Client: The site I'm looking at has a lone tryptophan, on a helix of a DinB-like domain-containing protein. I have a 64-residue minibinder to start from.

Target: MSDANDQIPSGEIVPDDKDWTWTLTRPCPECGFEASAVGPELVPGSIAVLTRPWAKVLARADVRDRPAPGVWSALEYACHVRDVCALFAERTRLMLTEQSPRFANWDQDATAIEKSYRRADPDVVAGELAAAAQAYVESYAGVSGEQWDRPGVRSNGSEFTVLTLGQYGLHDLAHHLWDVRAAH

Starting binder: MPRRRSAPERQVEALLNFLRKLENDGDLFSEFREDAEALLRRLRRRRRGRRRSRRSAAAAFARD

Consultant: Every structure and outcome here is computed, with no experiment behind it. The binder lays two helices across the site, with its Lys21 and Leu22 against that tryptophan, target Trp178.

Client: What does Phe18Trp + Leu19Phe do in the binder's first helix?

Consultant: Predicted binding is essentially unchanged. Trp18 keeps much of the old ring's packing and hydrogen-bonds to the backbone of target Cys31, while Phe19 settles against target Val49 and Leu50. Binder Leu15 loses those same two partners, so the gains may cancel out. The starting sequence remains the working design.

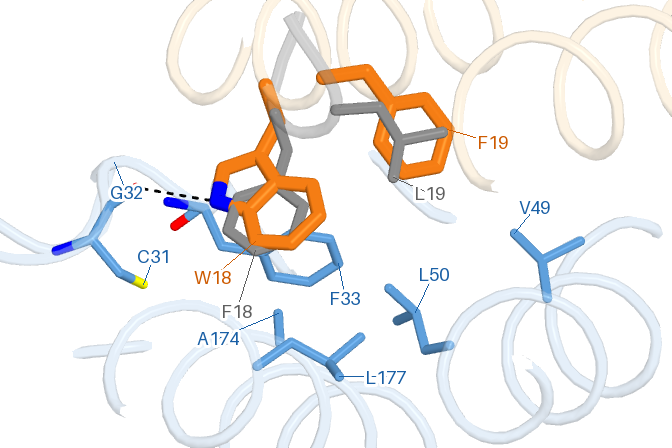
Phe18Trp + Leu19Phe near target Cys31, Val49 and Leu50, with old side chains gray, new ones orange and target residues blue. These views use one predicted model apiece and draw its polar contacts as dashes; the text counts only contacts that most of the models share.

Client: And Phe32Leu + Arg47Phe, in the second helix?

Consultant: Predicted affinity increases, and this becomes the working design. Phe32 lies against target Arg52 and Pro53; Leu32 keeps Pro53 and reaches Val49, plausibly a better hydrophobic fit. Phe47 grazes target Glu41, where arginine has no lasting contact. Either substitution could be responsible.

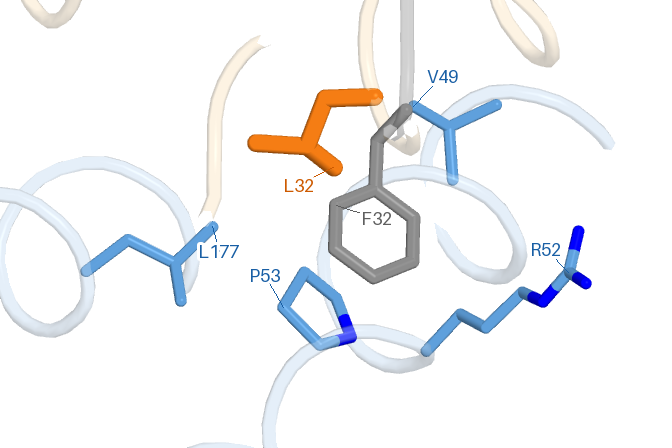
Phe32Leu beside target Val49, Arg52 and Pro53.

Client: How about Leu43Ile?

Consultant: The predicted effect is neutral. Both isomers rest on target Leu42, and isoleucine's added contact with Glu41 brings no evident benefit. Leu43 stays.

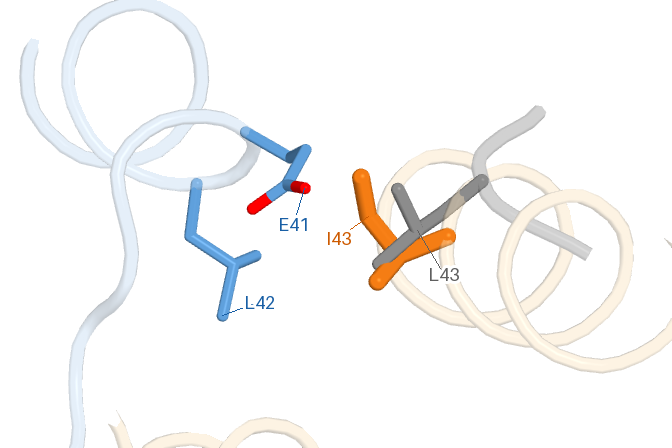
Leu43Ile beside target Glu41 and Leu42.

Client: What happens with Asp35Leu?

Consultant: It is expected to hurt. Asp35 touches target Val49 and forms a salt bridge with Arg52. Leucine cannot pair with that charge, which probably explains why the complex no longer models reliably. Asp35 is kept.

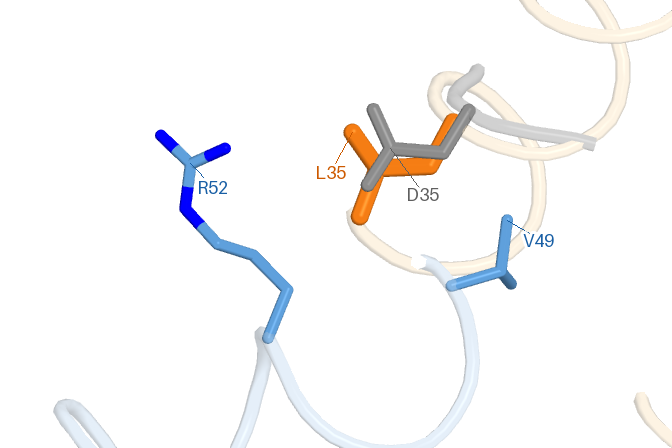
Asp35Leu beside target Val49 and Arg52.

Client: Arg5Tyr + Leu28Val?

Consultant: The prediction is about level, so neither is adopted. Tyr5, in a binder loop, gives up arginine's contact with target Pro40. In the second helix, the shorter Val28 touches target Lys56 instead of Val57, and neighboring Phe29 picks up target Pro53 and Arg181.

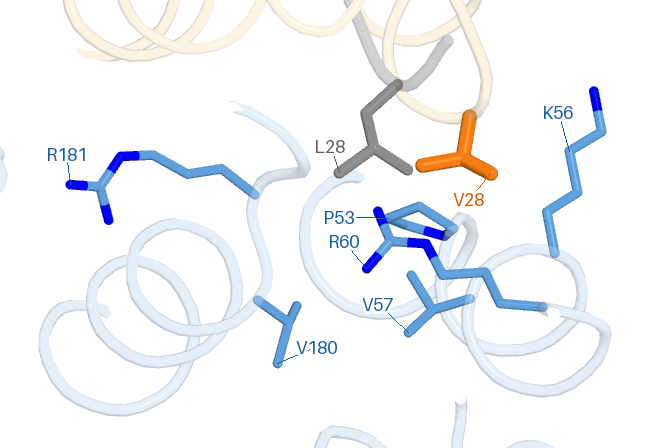
Leu28Val near target Pro53, Lys56 and Val57.

Client: What about Leu15Glu + Leu32Phe?

Consultant: Predicted binding is reduced, with no dependable placement of the binder, and both are dropped. Phe32 is tolerated in the starting sequence, so I suspect Glu15 more: it puts a charge where leucine meets target Leu50. The reversal at 32 may contribute too.

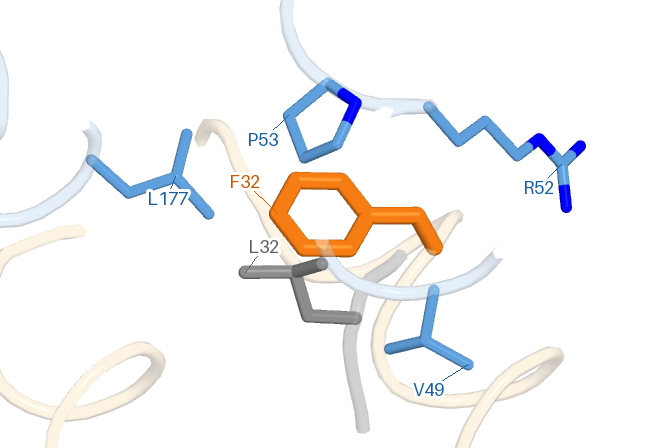
Leu32Phe, overlaid on the earlier design's pose, near target Val49, Arg52 and Pro53.

Client: Suppose the first helix takes Gln11Arg + Ala14Ile + Leu15Glu + Phe18Tyr.

Consultant: That design comes out behind in the prediction and is set aside. Its binding mode is too uncertain to give new contacts. Originally, Gln11 hydrogen-bonds to the backbone of target Gly39, Ala14 brushes target Glu34 and Ala37, and Leu15 and Phe18 share target Leu50. Adding polarity against that leucine could be costly, but four substitutions obscure the cause.

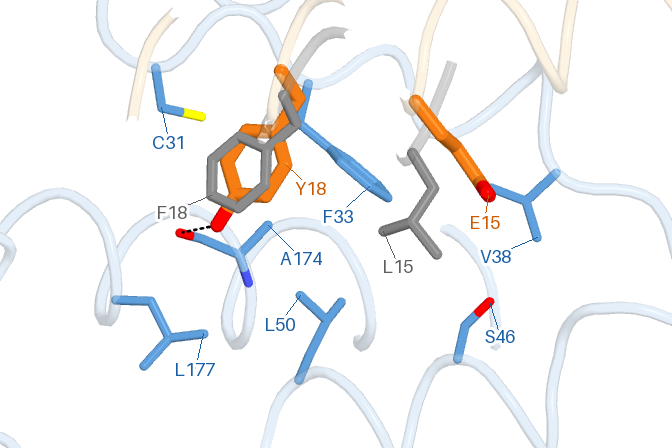
Phe18Tyr and Leu15Glu near target Cys31, Phe33 and Leu50.

Client: And Gln11His + Asp35Ala?

Consultant: Predicted affinity decreases, no convincing complex emerges, and the working design stands. Histidine may not reproduce glutamine's hydrogen bond to target Gly39. Alanine removes the salt bridge to target Arg52, echoing Asp35Leu, though its share is not isolated.

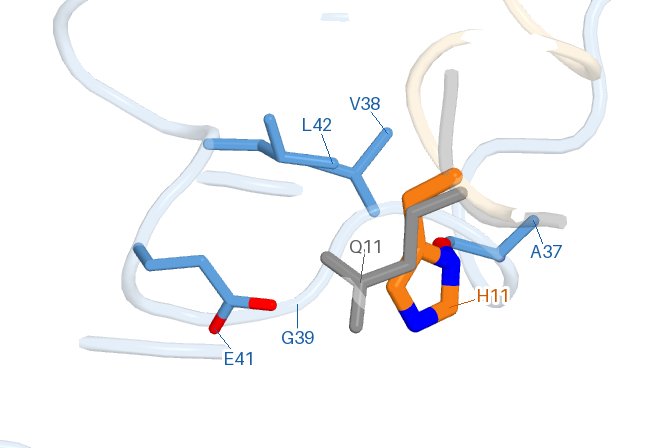
Gln11His near target Val38, Gly39 and Leu42.

Client: How does Glu13Arg + Phe18Leu fare?

Consultant: The predicted effect is positive, making this the working design. Leu18 holds target Cys31 and Ala174 but releases Phe33 and Leu50. Neither residue at 13 has a steady partner. However, binder Ala14 now packs against target Phe33 and Glu34, and binder Asn17 hydrogen-bonds to the backbone of target Gly32. Perhaps the smaller side chain lets the helix settle against this loop, although the charge reversal could also matter.

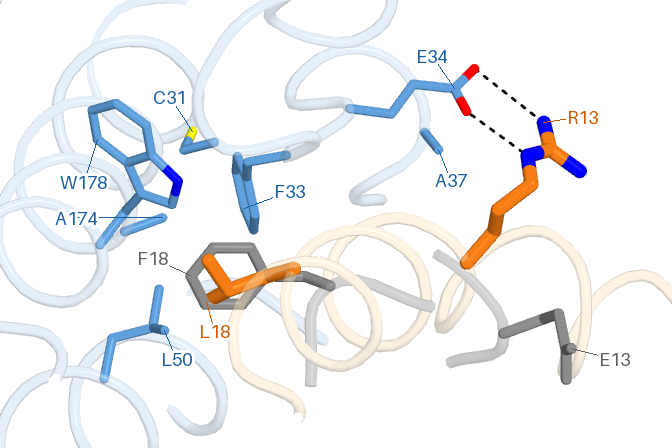
Phe18Leu and Glu13Arg near target Cys31, Phe33, Glu34 and Ala174.

Client: What of Gln11Leu + Leu39Met?

Consultant: Predicted binding is sharply reduced, so both are discarded. Gln11 sits on target Leu42, and Leu39 on target Leu42, Gly45 and Val49. Both replacements are hydrophobic, which would seem suitable, and without a trustworthy pose the contacts cannot explain the loss.

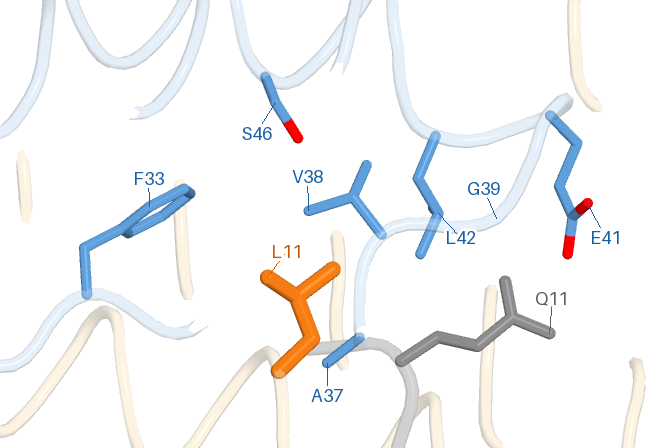
Gln11Leu near target Val38, Gly39 and Leu42.

Client: Then Gln11Leu + Asn17Arg + Leu40Phe + Arg63Ala?

Consultant: Predicted affinity increases greatly, and all four enter the working design. Leu11 still meets target Leu42. Arg17 trades asparagine's backbone hydrogen bond for a salt bridge to target Glu34, packing against Pro27 and Gly32. Binder Arg10 also pairs with target Glu41, while positions 40 and 63 have no steady contact before or after. Charge pairing is a plausible, unisolated cause. Since Leu11 is accommodated here, Met39 looks the likelier problem in the previous design.

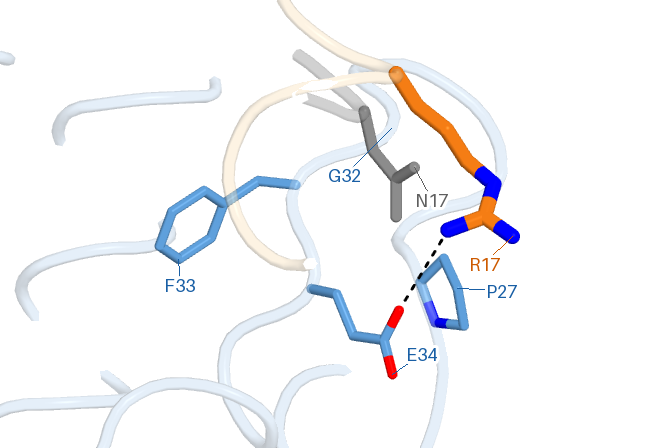
Asn17Arg beside target Pro27, Gly32 and Glu34.

Client: Does Arg20Glu + Asp27Glu change anything?

Consultant: Predicted binding stays much the same, and neither is retained. Position 20 remains free of the target. The longer Glu27 reaches target Lys56, where aspartate has no stable partner, but forms no salt bridge.

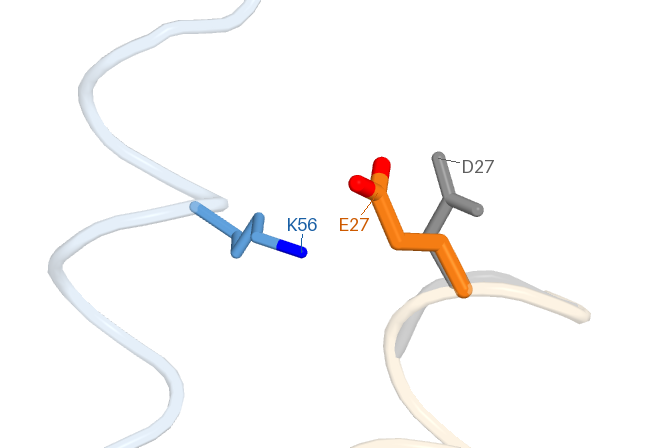
Asp27Glu beside target Lys56.

Client: And Ala7Arg + Arg13Asn?

Consultant: The pair is expected to hurt badly; the binder has no reliable placement, and the working design holds. Arg13 by now forms a salt bridge with target Glu34, which asparagine cannot replace. Ala7 lies against target Glu41, where arginine might be too bulky despite its complementary charge.

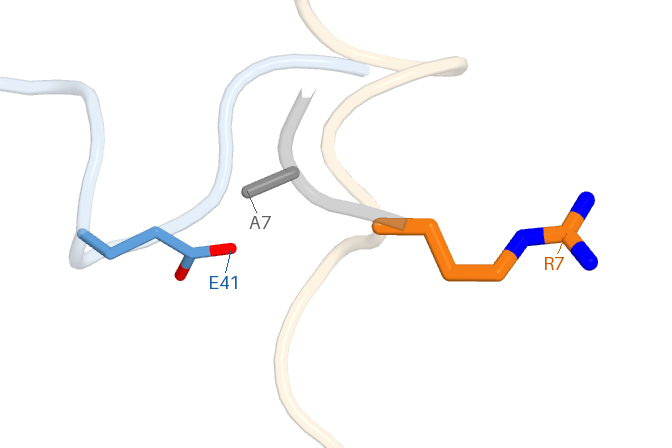
Ala7Arg beside target Glu41.

Client: What about Leu11Ile + Arg13His?

Consultant: This falls far behind in the prediction and is not kept. Ile11 retains target Leu42 and adds Val38, but His13 loses arginine's contacts with target Glu34 and Ala37. The bridge from binder Arg10 to target Glu41 also disappears. Losing two charge pairs seems the likely cost, though isoleucine may play a part.

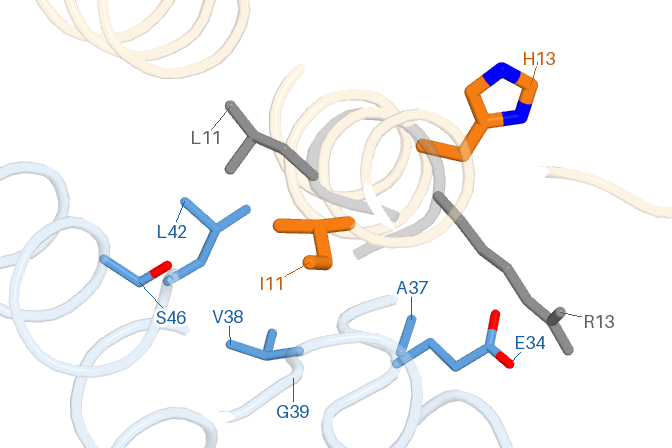
Leu11Ile + Arg13His near target Glu34, Ala37, Val38 and Leu42.

Client: Glu31Leu, in the second helix?

Consultant: It is expected to help, and joins the working design. Leucine gives up glutamate's salt bridge to target Lys56 while still packing on that residue and Pro53. Presumably, covering the proline ring and lysine's hydrocarbon stem is worth more than this charge pair.

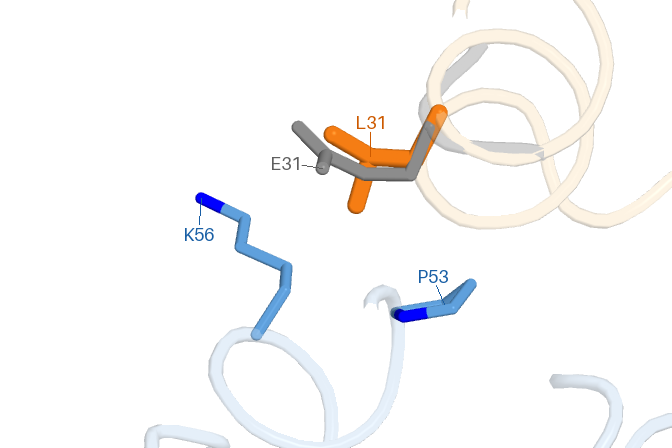
Glu31Leu beside target Pro53 and Lys56.

Client: And Leu39Arg?

Consultant: The predicted effect is strongly negative, so Leu39 stays. It fits against target Gly45 and Val49, whereas arginine yields no credible complex. A long, charged side chain probably suits that nonpolar surface poorly, especially near target Arg52.

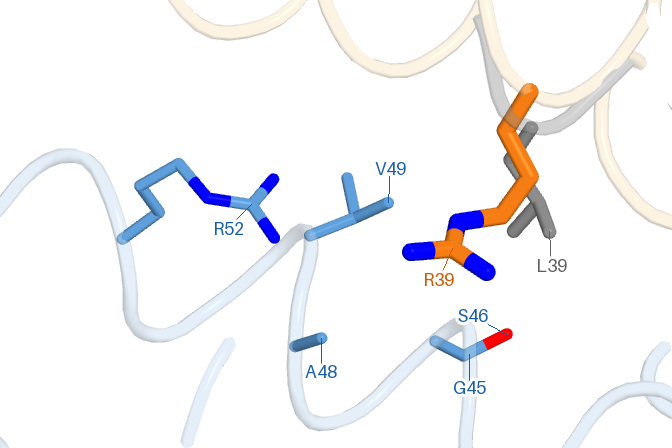
Leu39Arg near target Gly45, Val49 and Arg52.

Client: Which design is best overall?

Consultant: The one completed by Glu31Leu. It has a confidently modelled interface and far better predicted binding than the start.

Its sequence: MPRRRSAPERLVRALLRLLRKLENDGDLFSLLREDAEALFRRLRRRFRGRRRSRRSAAAAFAAD

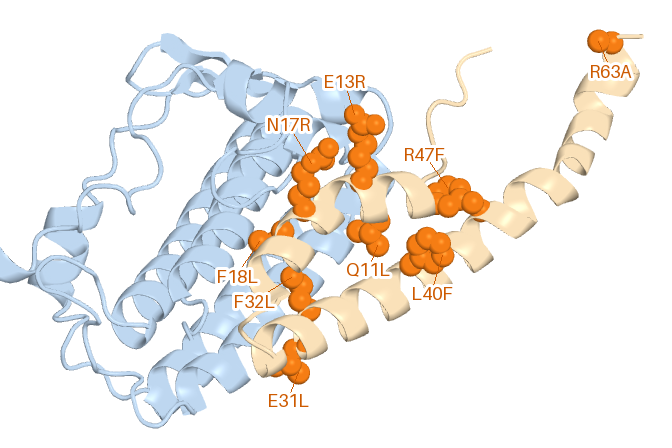
The whole final complex, with the target pale blue, the binder pale orange and side chains that differ from the start as orange spheres.

Client: So what does this target want from a binder?

Consultant: The predictions favor a hydrophobic center with selected charges around it. Binder leucines supply the packing: 11 and 43 on target Leu42, 15 on Phe33, 18 on Cys31 and Ala174, and 28, 31, 32 and 39 along the helix from Gly45 to Lys56. Larger aromatics at 18 and 32 show no advantage.

They also favor binder arginines at 10, 13 and 17 facing target Glu41 and Glu34, and Asp35 facing target Arg52. Binder Lys21 against target Trp178 and binder Asp25 paired with target Arg60 complete the interface, though neither is varied here.

The clearest things to avoid are arginine at 39 and losing the acid at 35. Glutamate at 15, methionine at 39, bulk at 7 and replacing Arg13 also look unfavorable, but only on evidence from combined substitutions.